The target is a TfoX N-terminal domain-containing protein from an unclassified Rhodococcus.

Target sequence: MAYDELLADRVRDILTDQESLREHKMFGGLAFLVRDKMVVCVGTGSRALLVRVDGVREPEYLQREGAHHAVMGRDRSMGEGWITVDADALANDTALEFWVAAALAYNASRAG

Starting nanobody, numbered sequentially along the chain: EVQLVESGGGLVQPGGSLRLSCAASGRTDDIFISAWFRQAPGQEREFVAGIILIIEATLYADSVRGRFTNSRDNSKNTLYLQMNSLRAEDTAVYYCAATTDSDRLTIDDVDTYDYWGQGTLVTVSS

The two are predicted to dock like this:
């Protein structure tokens, strides 16, 4: 296994100013947590980024290029607000910054 | 080295509710995924609900989504399965399961789990 280290570096650069940033390896990927809650996870292959966002806004987010409702196992839903983004959709930095910002906004609303 | 003990099973009428508990002891900080499975007579164990603890992702079998809620208390040593709108087909022995292996990718496969409880019987009957 190796998660996409170049994508992980790009995510790390965006998150550099976050307090309590922590990285945790899992599923062959690298999860980024802010205040002990996941914001994004960099994976392997074509499902490049797992993003935790506000479930109320999920229908809006799913209209974006490369966004899919997140599943695991035999197509088991991860619940509302879990989105995967295809690697091809993250080629430019503006797209990646959008998803990380969406995750950070939800993370901030969960401050506890 | 992880021990799991289920409780909360019993007899309930269709449409009723029941809450199952799974108390974990031992090396509980090492648990990566916890799940509930169930087994009716003559059937294989089937996945009901699971949680990936570090990211708090909760997954459900289609047959229970919207009716069952998997949750965890703040101590992180007890998992709950709140079962609402119970139906006859929910009758089964319910098992709590856990793995400490963070490389597992198949949350709904019985072979993912190294530790199992003894089971608690839920009967949904008029």
């Amino acid at each position: 296994m190796a998660y996409d280290e170049l994508l992980a570096d790009r995510v790390r650069d965006i998150l550099t100013d976050q307090e309590s940033l922590r990285e945790h390896k899992m599923f062959g990927g690298l999860a980024f947590l802010v205040r002990d809650k996941m914001v994004v996870c960099v994976g392997t292959g074509s499902r490049a980024l797992l993003v935790r966002v506000d479930g109320v806004r999920e229908p809006e987010y799913l209209q974006r290029e490369g966004a899919h409702h997140a599943v695991m196992g035999r197509d088991r839903s991860m619940g509302e607000g879990w989105i995967t983004v295809d690697a091809d959709a993250l080629a430019n930095d503006t797209a990646l910054e959008f998803w990380v910002a969406a995750a950070l906004a939800y993370n901030a609303s969960r401050a506890g | 080295e992880v021990q799991l003990v289920e409780s909360g099973g019993g007899l309930v009428q269709p449409g009723g509710s029941l809450r199952l508990s799974c108390a974990a002891s031992g090396r509980t900080d090492d648990i990566f995924i916890s799940a509930w499975f169930r087994q009716a007579p003559g059937q294989e164990r089937e996945f009901v609900a699971g949680i990936i603890l570090i990211i708090e992702a909760t997954l459900y079998a289609d047959s229970v989504r919207g009716r069952f809620t998997n949750s965890r208390d703040n101590s992180k040593n007890t998992l709950y399965l709140q079962m609402n709108s119970l139906r006859a087909e929910d009758t089964a022995v319910y098992y709590c399961a856990a793995t400490t292996d963070s490389d597992r990718l198949t949350i709904d496969d019985v072979d993912t789990y190294d530790y199992w409880g003894q089971g608690t019987l839920v009967t949904v009957s008029s």

All structures and binding outcomes here are a computer model's predictions, not measurements.

## Variant 1: positions 58 and 108

T58K + D108M is predicted to weaken binding, so the starting nanobody remains the working design. In CDR3, binder D108 forms salt bridges with target R74 and R76 and hydrogen bonds with R74, while T58 in CDR2 only grazes target S77, M78 and G79. The variant cannot be placed reliably on the target. Losing an acid beside two arginines is a plausible cause, although the added lysine may contribute.

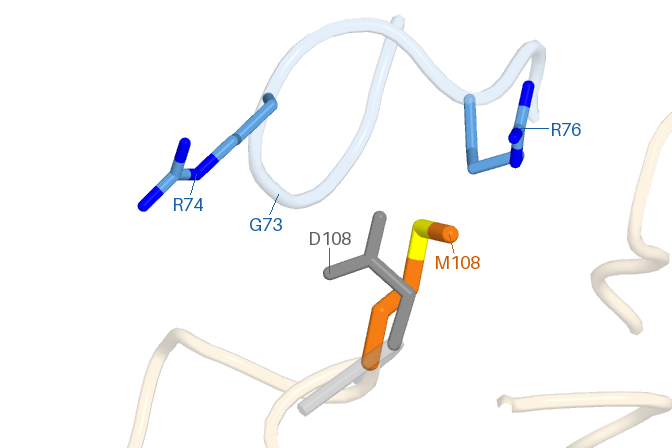
D108M beside target G73, R74 and R76, with the old side chain gray, the new one orange and target residues blue. Throughout, dashed lines are the polar contacts of just the one model drawn; the description keeps to bonds found in a majority of the models.

## Variant 2: position 108

D108G alone also scores below the working design and is dropped. Again the model finds no dependable binding arrangement. Glycine removes the carboxylate that pairs with target R74 and R76, and it loosens the backbone. With no second edit involved, the result suggests that the aspartate helps anchor CDR3 to this positively charged loop.

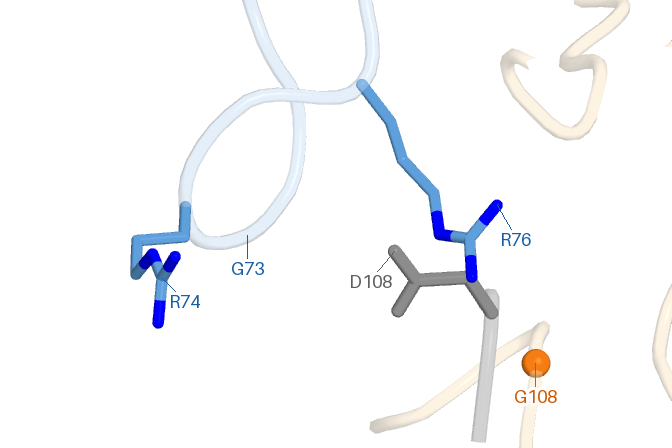
D108G near target G73, R74 and R76.

## Variant 3: positions 33 and 105

With I33T + L105E, the modelled interaction gets much stronger, and both edits are kept. Binder I33 in CDR1 and L105 in CDR3 both lie against target F27. The smaller T33 only brushes that residue, whereas E105 stays against it, presumably through the nonpolar stem of its side chain. Binder L59 loses contact with target S77, and binder I107 with target M72. These changes do not explain the gain, and this pair alone cannot show which edit supplies it.

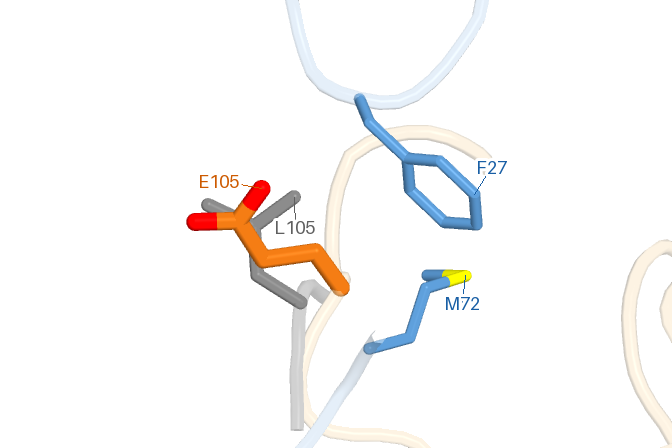
L105E with target F27 and M72.

## Variant 4: positions 59 and 109

L59Y + D109E is expected to reduce affinity sharply and is set aside. In CDR2, tyrosine meets target M72, R76 and M78 just as leucine does, while the CDR3 edit gives up a faint contact with target R74. The backbone of binder Y60 gains a hydrogen bond to target R76, but binder R65 and D108 lose theirs to the backbones of target S77 and R74, respectively. Either edit might disturb the fit along this loop.

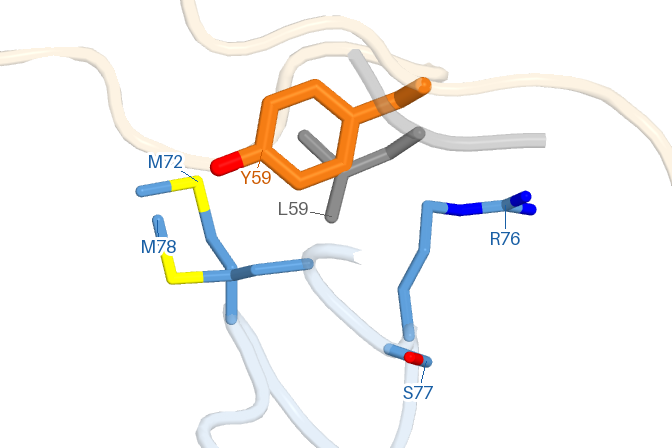
L59Y among target M72, R76, S77 and M78.

## Variant 5: positions 52 and 54

The CDR2 pair I52V + I54L is computed to be favorable and enters the working design. Valine, one carbon smaller than isoleucine, keeps target F27 but no longer reaches target M72. Leucine rests against target H24 and L33, as its predecessor does. Both edits preserve hydrophobic character while altering shape, so an easier fit is possible, though no new contact accounts for the improvement.

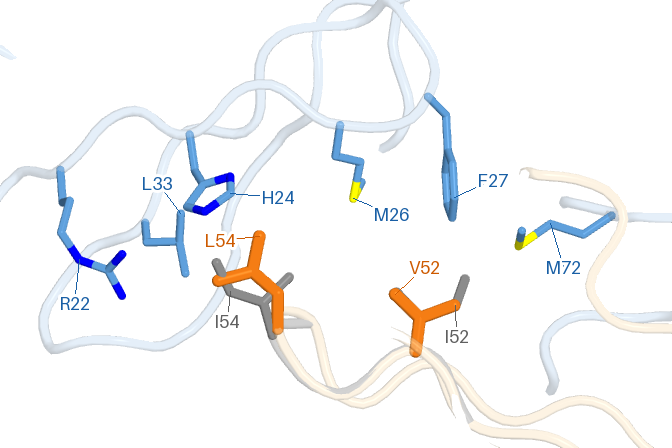
I52V + I54L with target H24, M26, F27, L33 and M72.

## Variant 6: position 108

D108H is predicted to weaken binding greatly, and the aspartate stays. In the working design it touches target G73 and R76, hydrogen bonds to the backbone of target R74 and forms a salt bridge with R76. Histidine merely leans on R76. Filling the space appears to be a poor substitute for a negative charge and a well-placed hydrogen bond acceptor.

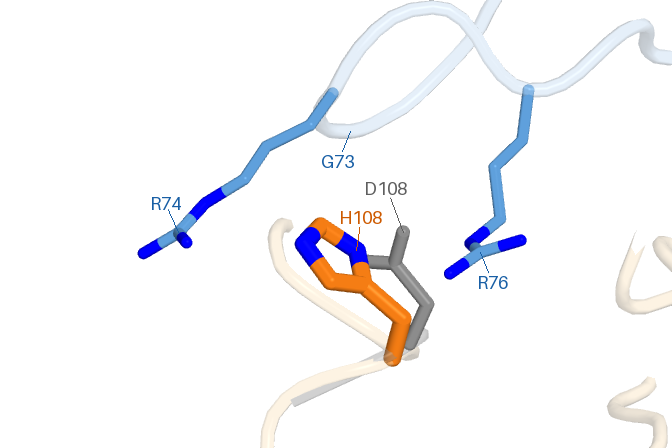
D108H beside target G73, R74 and R76.

## Variant 7: positions 57 and 59

A57F + L59N, both in CDR2, scores far below the working design and is discarded. Binder A57 sits against target W82, whereas phenylalanine contacts target M72 and M78 instead. Asparagine at 59 loses those two methionines and retains only target R76. Binder D108 also loses its contact with target G73 and its hydrogen bond to target R74. Added bulk at 57 and a polar group facing the methionines could each be costly.

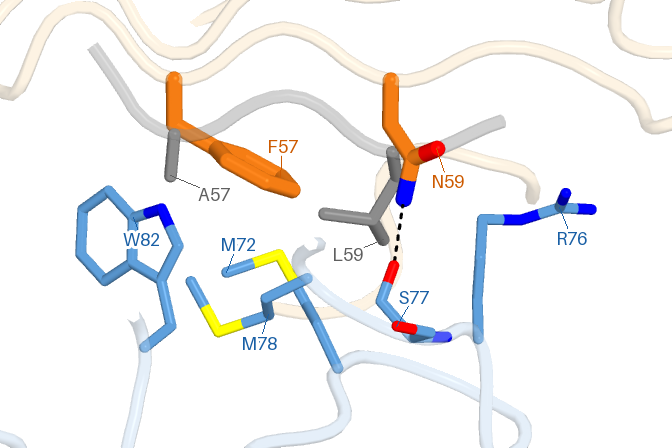
A57F + L59N with target M72, R76, M78 and W82.

## Variant 8: position 110

V110I is expected to enhance affinity and is carried forward. Neither side chain at this CDR3 position makes a lasting contact with the target, yet binder V52 and I107 both now reach target M72. The extra carbon may adjust packing within the nanobody so that other residues sit better, an example of how an edit can act indirectly.

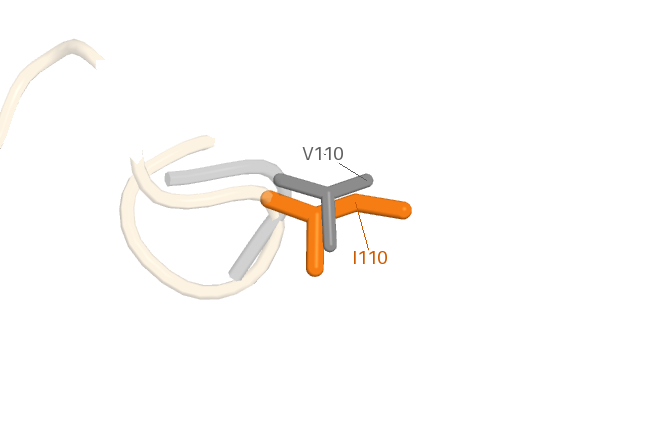
V110I, with no target residue close enough to be drawn.

## Variant 9: position 105

E105L restores the starting leucine, and the modelled interaction gets much weaker, so glutamate is retained. Both residues contact target F27, but with leucine, binder V52 loses target M72. This reversal isolates the value of E105 in the working design and suggests that it contributes to the gain in variant 3. A charged tip may suit the surroundings better than a wholly nonpolar one, but no salt bridge appears and the contacts leave the size of the effect unexplained.

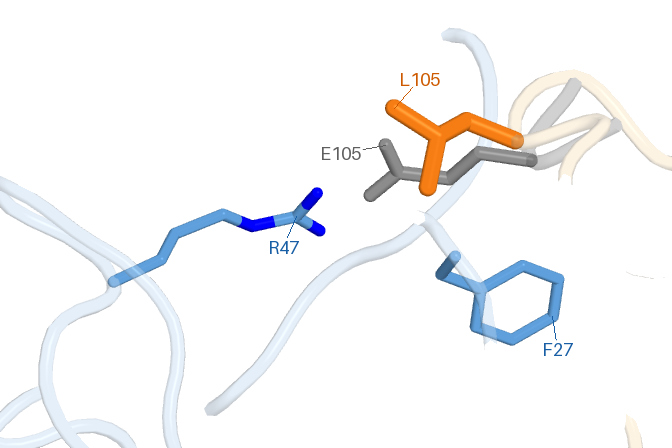
E105L with target F27 and R47.

## Variant 10: position 57

A57I is computed to be strongly unfavorable and is not adopted. Isoleucine keeps alanine's contact with target W82 and adds target M78, while binder V52 parts from target M72. A branched side chain here may wedge CDR2 out of its preferred position. An added local contact need not improve the interface as a whole.

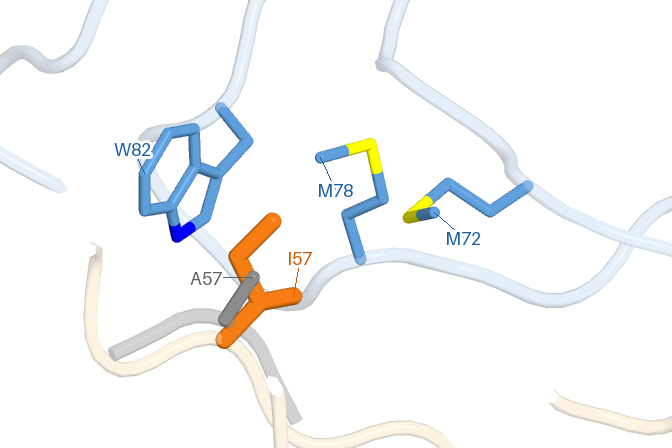
A57I near target M72, M78 and W82.

## Variant 11: positions 59 and 108

L59I + D108G is predicted to weaken binding, leaving the working design unchanged. Isoleucine holds on to target M72 and R76 but misses M78. Glycine gives up the hydrogen bond to target R74 and the salt bridge to R76, which it now only skims. That loss agrees with variant 2, so any separate cost of changing the branching at 59 remains uncertain.

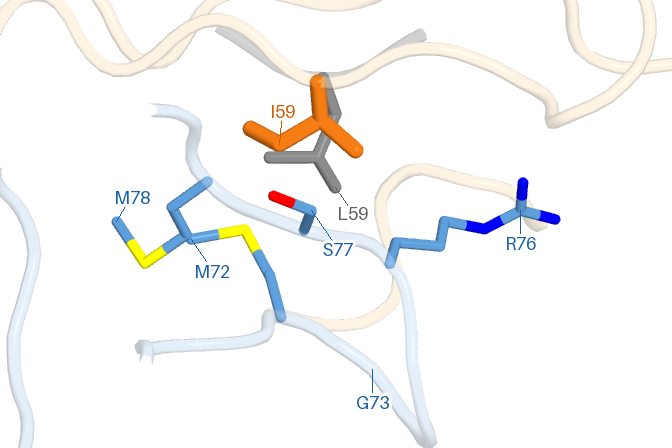
L59I among target M72, R76, S77 and M78.

## Variant 12: position 104

R104W scores far below the working design and is rejected. The CDR3 arginine hardly meets target F27, whereas tryptophan lies against target M26, L50, M72 and M78 and hydrogen bonds to the F27 backbone. Binder S102 and D103 gain interactions with F27 too, but binder F32, V52 and E105 all lose their packing against it. The large ring seems to win its contacts at the expense of a more valuable arrangement around the target's phenylalanine.

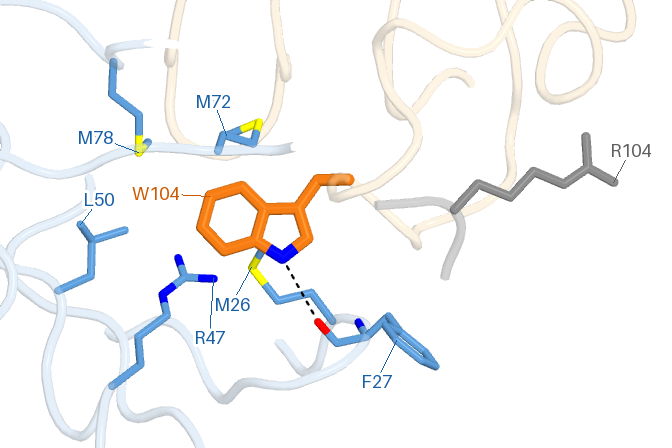
R104W with target M26, F27, L50, M72 and M78, the old binder laid onto the new pose.

## Variant 13: positions 57 and 102

A57W + S102L is expected to reduce affinity, and neither edit is kept. Tryptophan retains target W82, adds M72 and M78, and hydrogen bonds to the M78 backbone. In CDR3, leucine preserves serine's main-chain hydrogen bond with the backbone of target F27. Binder D103 gains a hydrogen bond to target G28, and binder E105 reaches target M72. However, binder framework residue F47 loses target R76, and binder V52 and L59 lose M72. Bulk at 57 may again displace its neighbours, with the new interactions partly compensating.

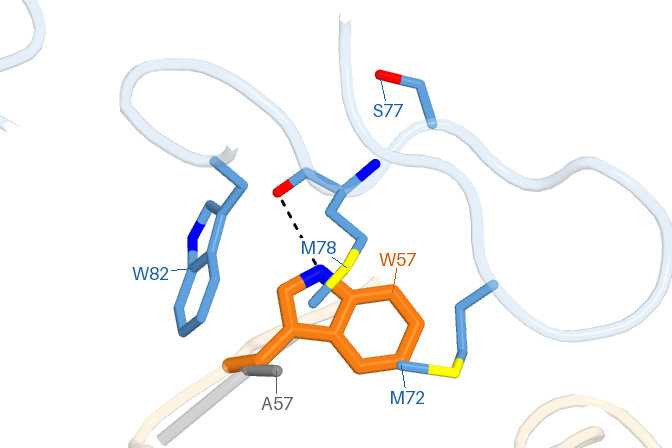
A57W beside target M72, S77, M78 and W82.

## Variant 14: positions 55 and 108

I55G + D108E is computed to be highly unfavorable and is dropped. No reliable bound structure emerges. Glycine removes the CDR2 side chain that nestles among target M26, M38 and W82. Glutamate keeps the charge at 108 but extends it, possibly spoiling the geometry at target R74 and R76. The two effects cannot be separated here.

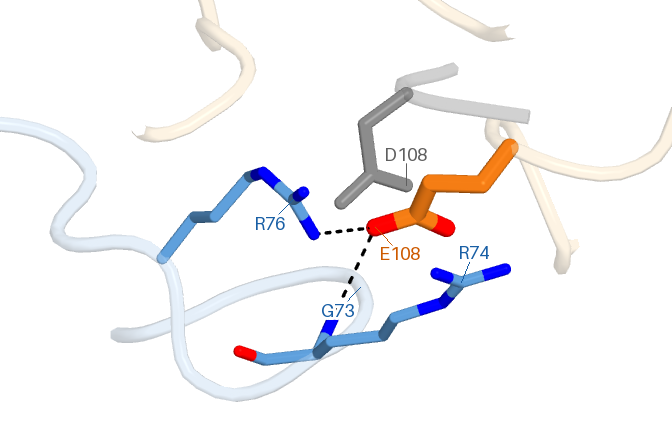
D108E near target G73, R74 and R76.

## Variant 15: positions 59 and 107

With L59A + I107F, the modelled interaction gets far weaker, so the working design stands. Alanine gives up leucine's packing with target M72, R76 and M78, leaving only glancing contact with R76 and S77. Phenylalanine in CDR3 meets target M72, as isoleucine does. Binder S102 gains a hydrogen bond to the backbone of target K25, while binder E105 loses target F27. Lost hydrophobic contact at 59 is a likely cost, though the larger ring at 107 may share the blame.

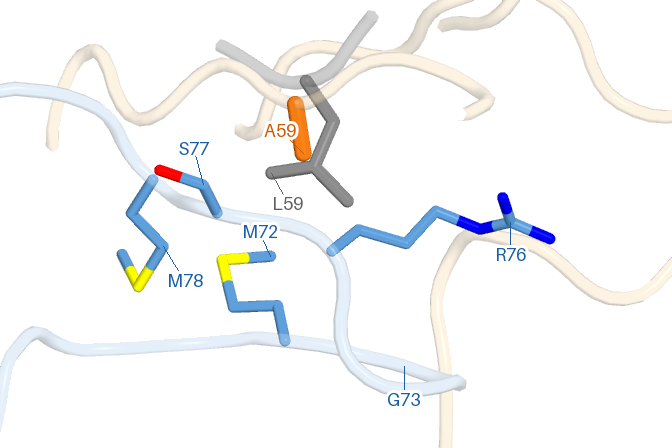
L59A with target M72, R76, S77 and M78.

## Variant 16: position 59

L59F scores below the working design, and leucine stays. Phenylalanine keeps target M72, R76 and M78 and adds S77, but binder V52 loses M72. Since both side chains are hydrophobic, this single edit points to shape: a flat, rigid ring probably fits here less well than leucine.

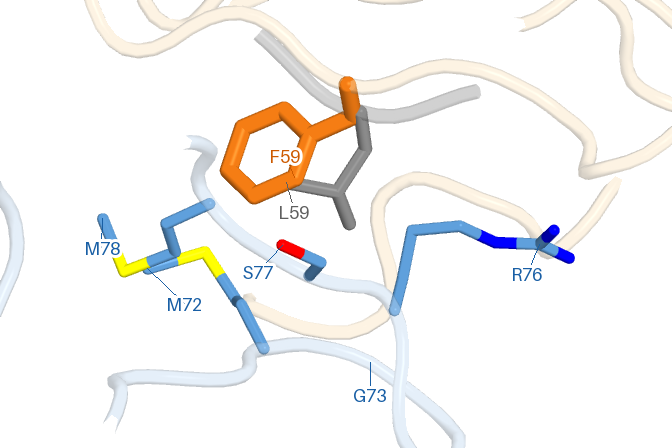
L59F among target M72, R76, S77 and M78.

## Variant 17: position 102

S102H is computed to be roughly neutral, and serine is retained. Histidine adds contact with target H24 and preserves the hydrogen bond with target F27. That bond joins the two backbones, which probably explains why it survives with serine, leucine or histidine at this position.

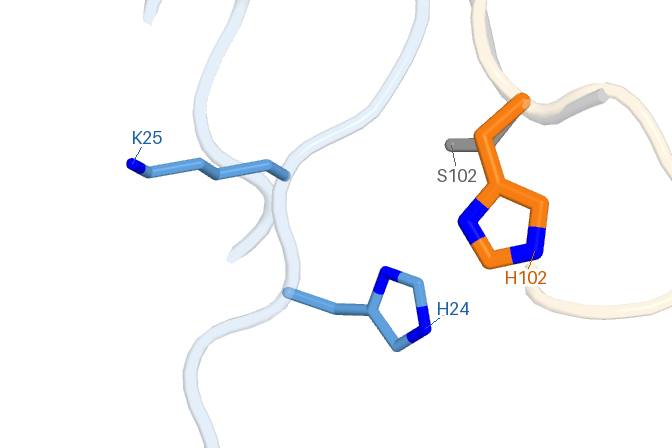
S102H beside target H24 and K25.

## The resulting design

The best design overall is variant 8, which carries I33T + I52V + I54L + L105E + V110I relative to the start. It is predicted to bind much more strongly than the starting nanobody, and its interface is modelled with confidence.

Final sequence: EVQLVESGGGLVQPGGSLRLSCAASGRTDDIFTSAWFRQAPGQEREFVAGIVLLIEATLYADSVRGRFTNSRDNSKNTLYLQMNSLRAEDTAVYYCAATTDSDRETIDDIDTYDYWGQGTLVTVSS

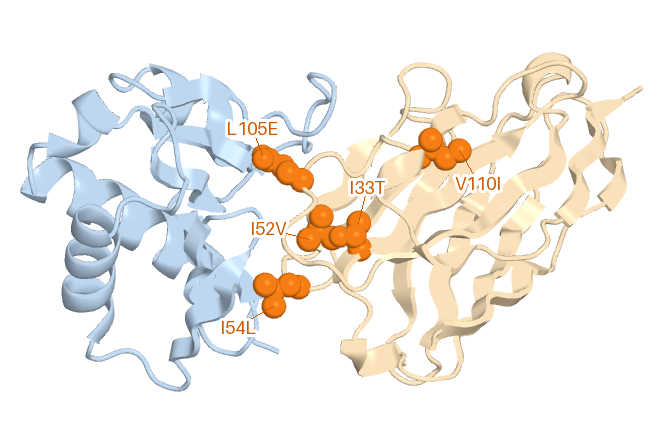
The final complex, with the target pale blue, the binder pale orange and side chains that differ from the start as orange spheres.

The predictions favor a binder that covers the target's hydrophobic residues with closely fitted, mostly aliphatic side chains. Binder V52 spans target F27 and M72, L54 meets target H24 and L33, I55 lies among target M26, M38 and W82, and I107 adds contact with M72, perhaps helped indirectly by binder I110. Small alanine is preferred at 57, against target W82, and leucine at 59, against target M72, R76 and M78. Around target F27, the model favors keeping binder F32 and especially E105, along with the backbone hydrogen bond from position 102, where the side chain seems less constrained.

Acidic residues supply the charge pairing. Binder E56 bridges to target K37 and R110, although no variant tests it. Binder D108 engages the target's R74 and R76 loop, with framework F47 also against R76, and every variant that replaces this aspartate scores lower.

The predictions argue against removing that aspartate, returning to leucine at 105, enlarging position 57, replacing leucine at 59 or placing tryptophan at 104. They favor preserving the fit around target F27 and M72 over adding bulky side chains that make new contacts while displacing existing ones.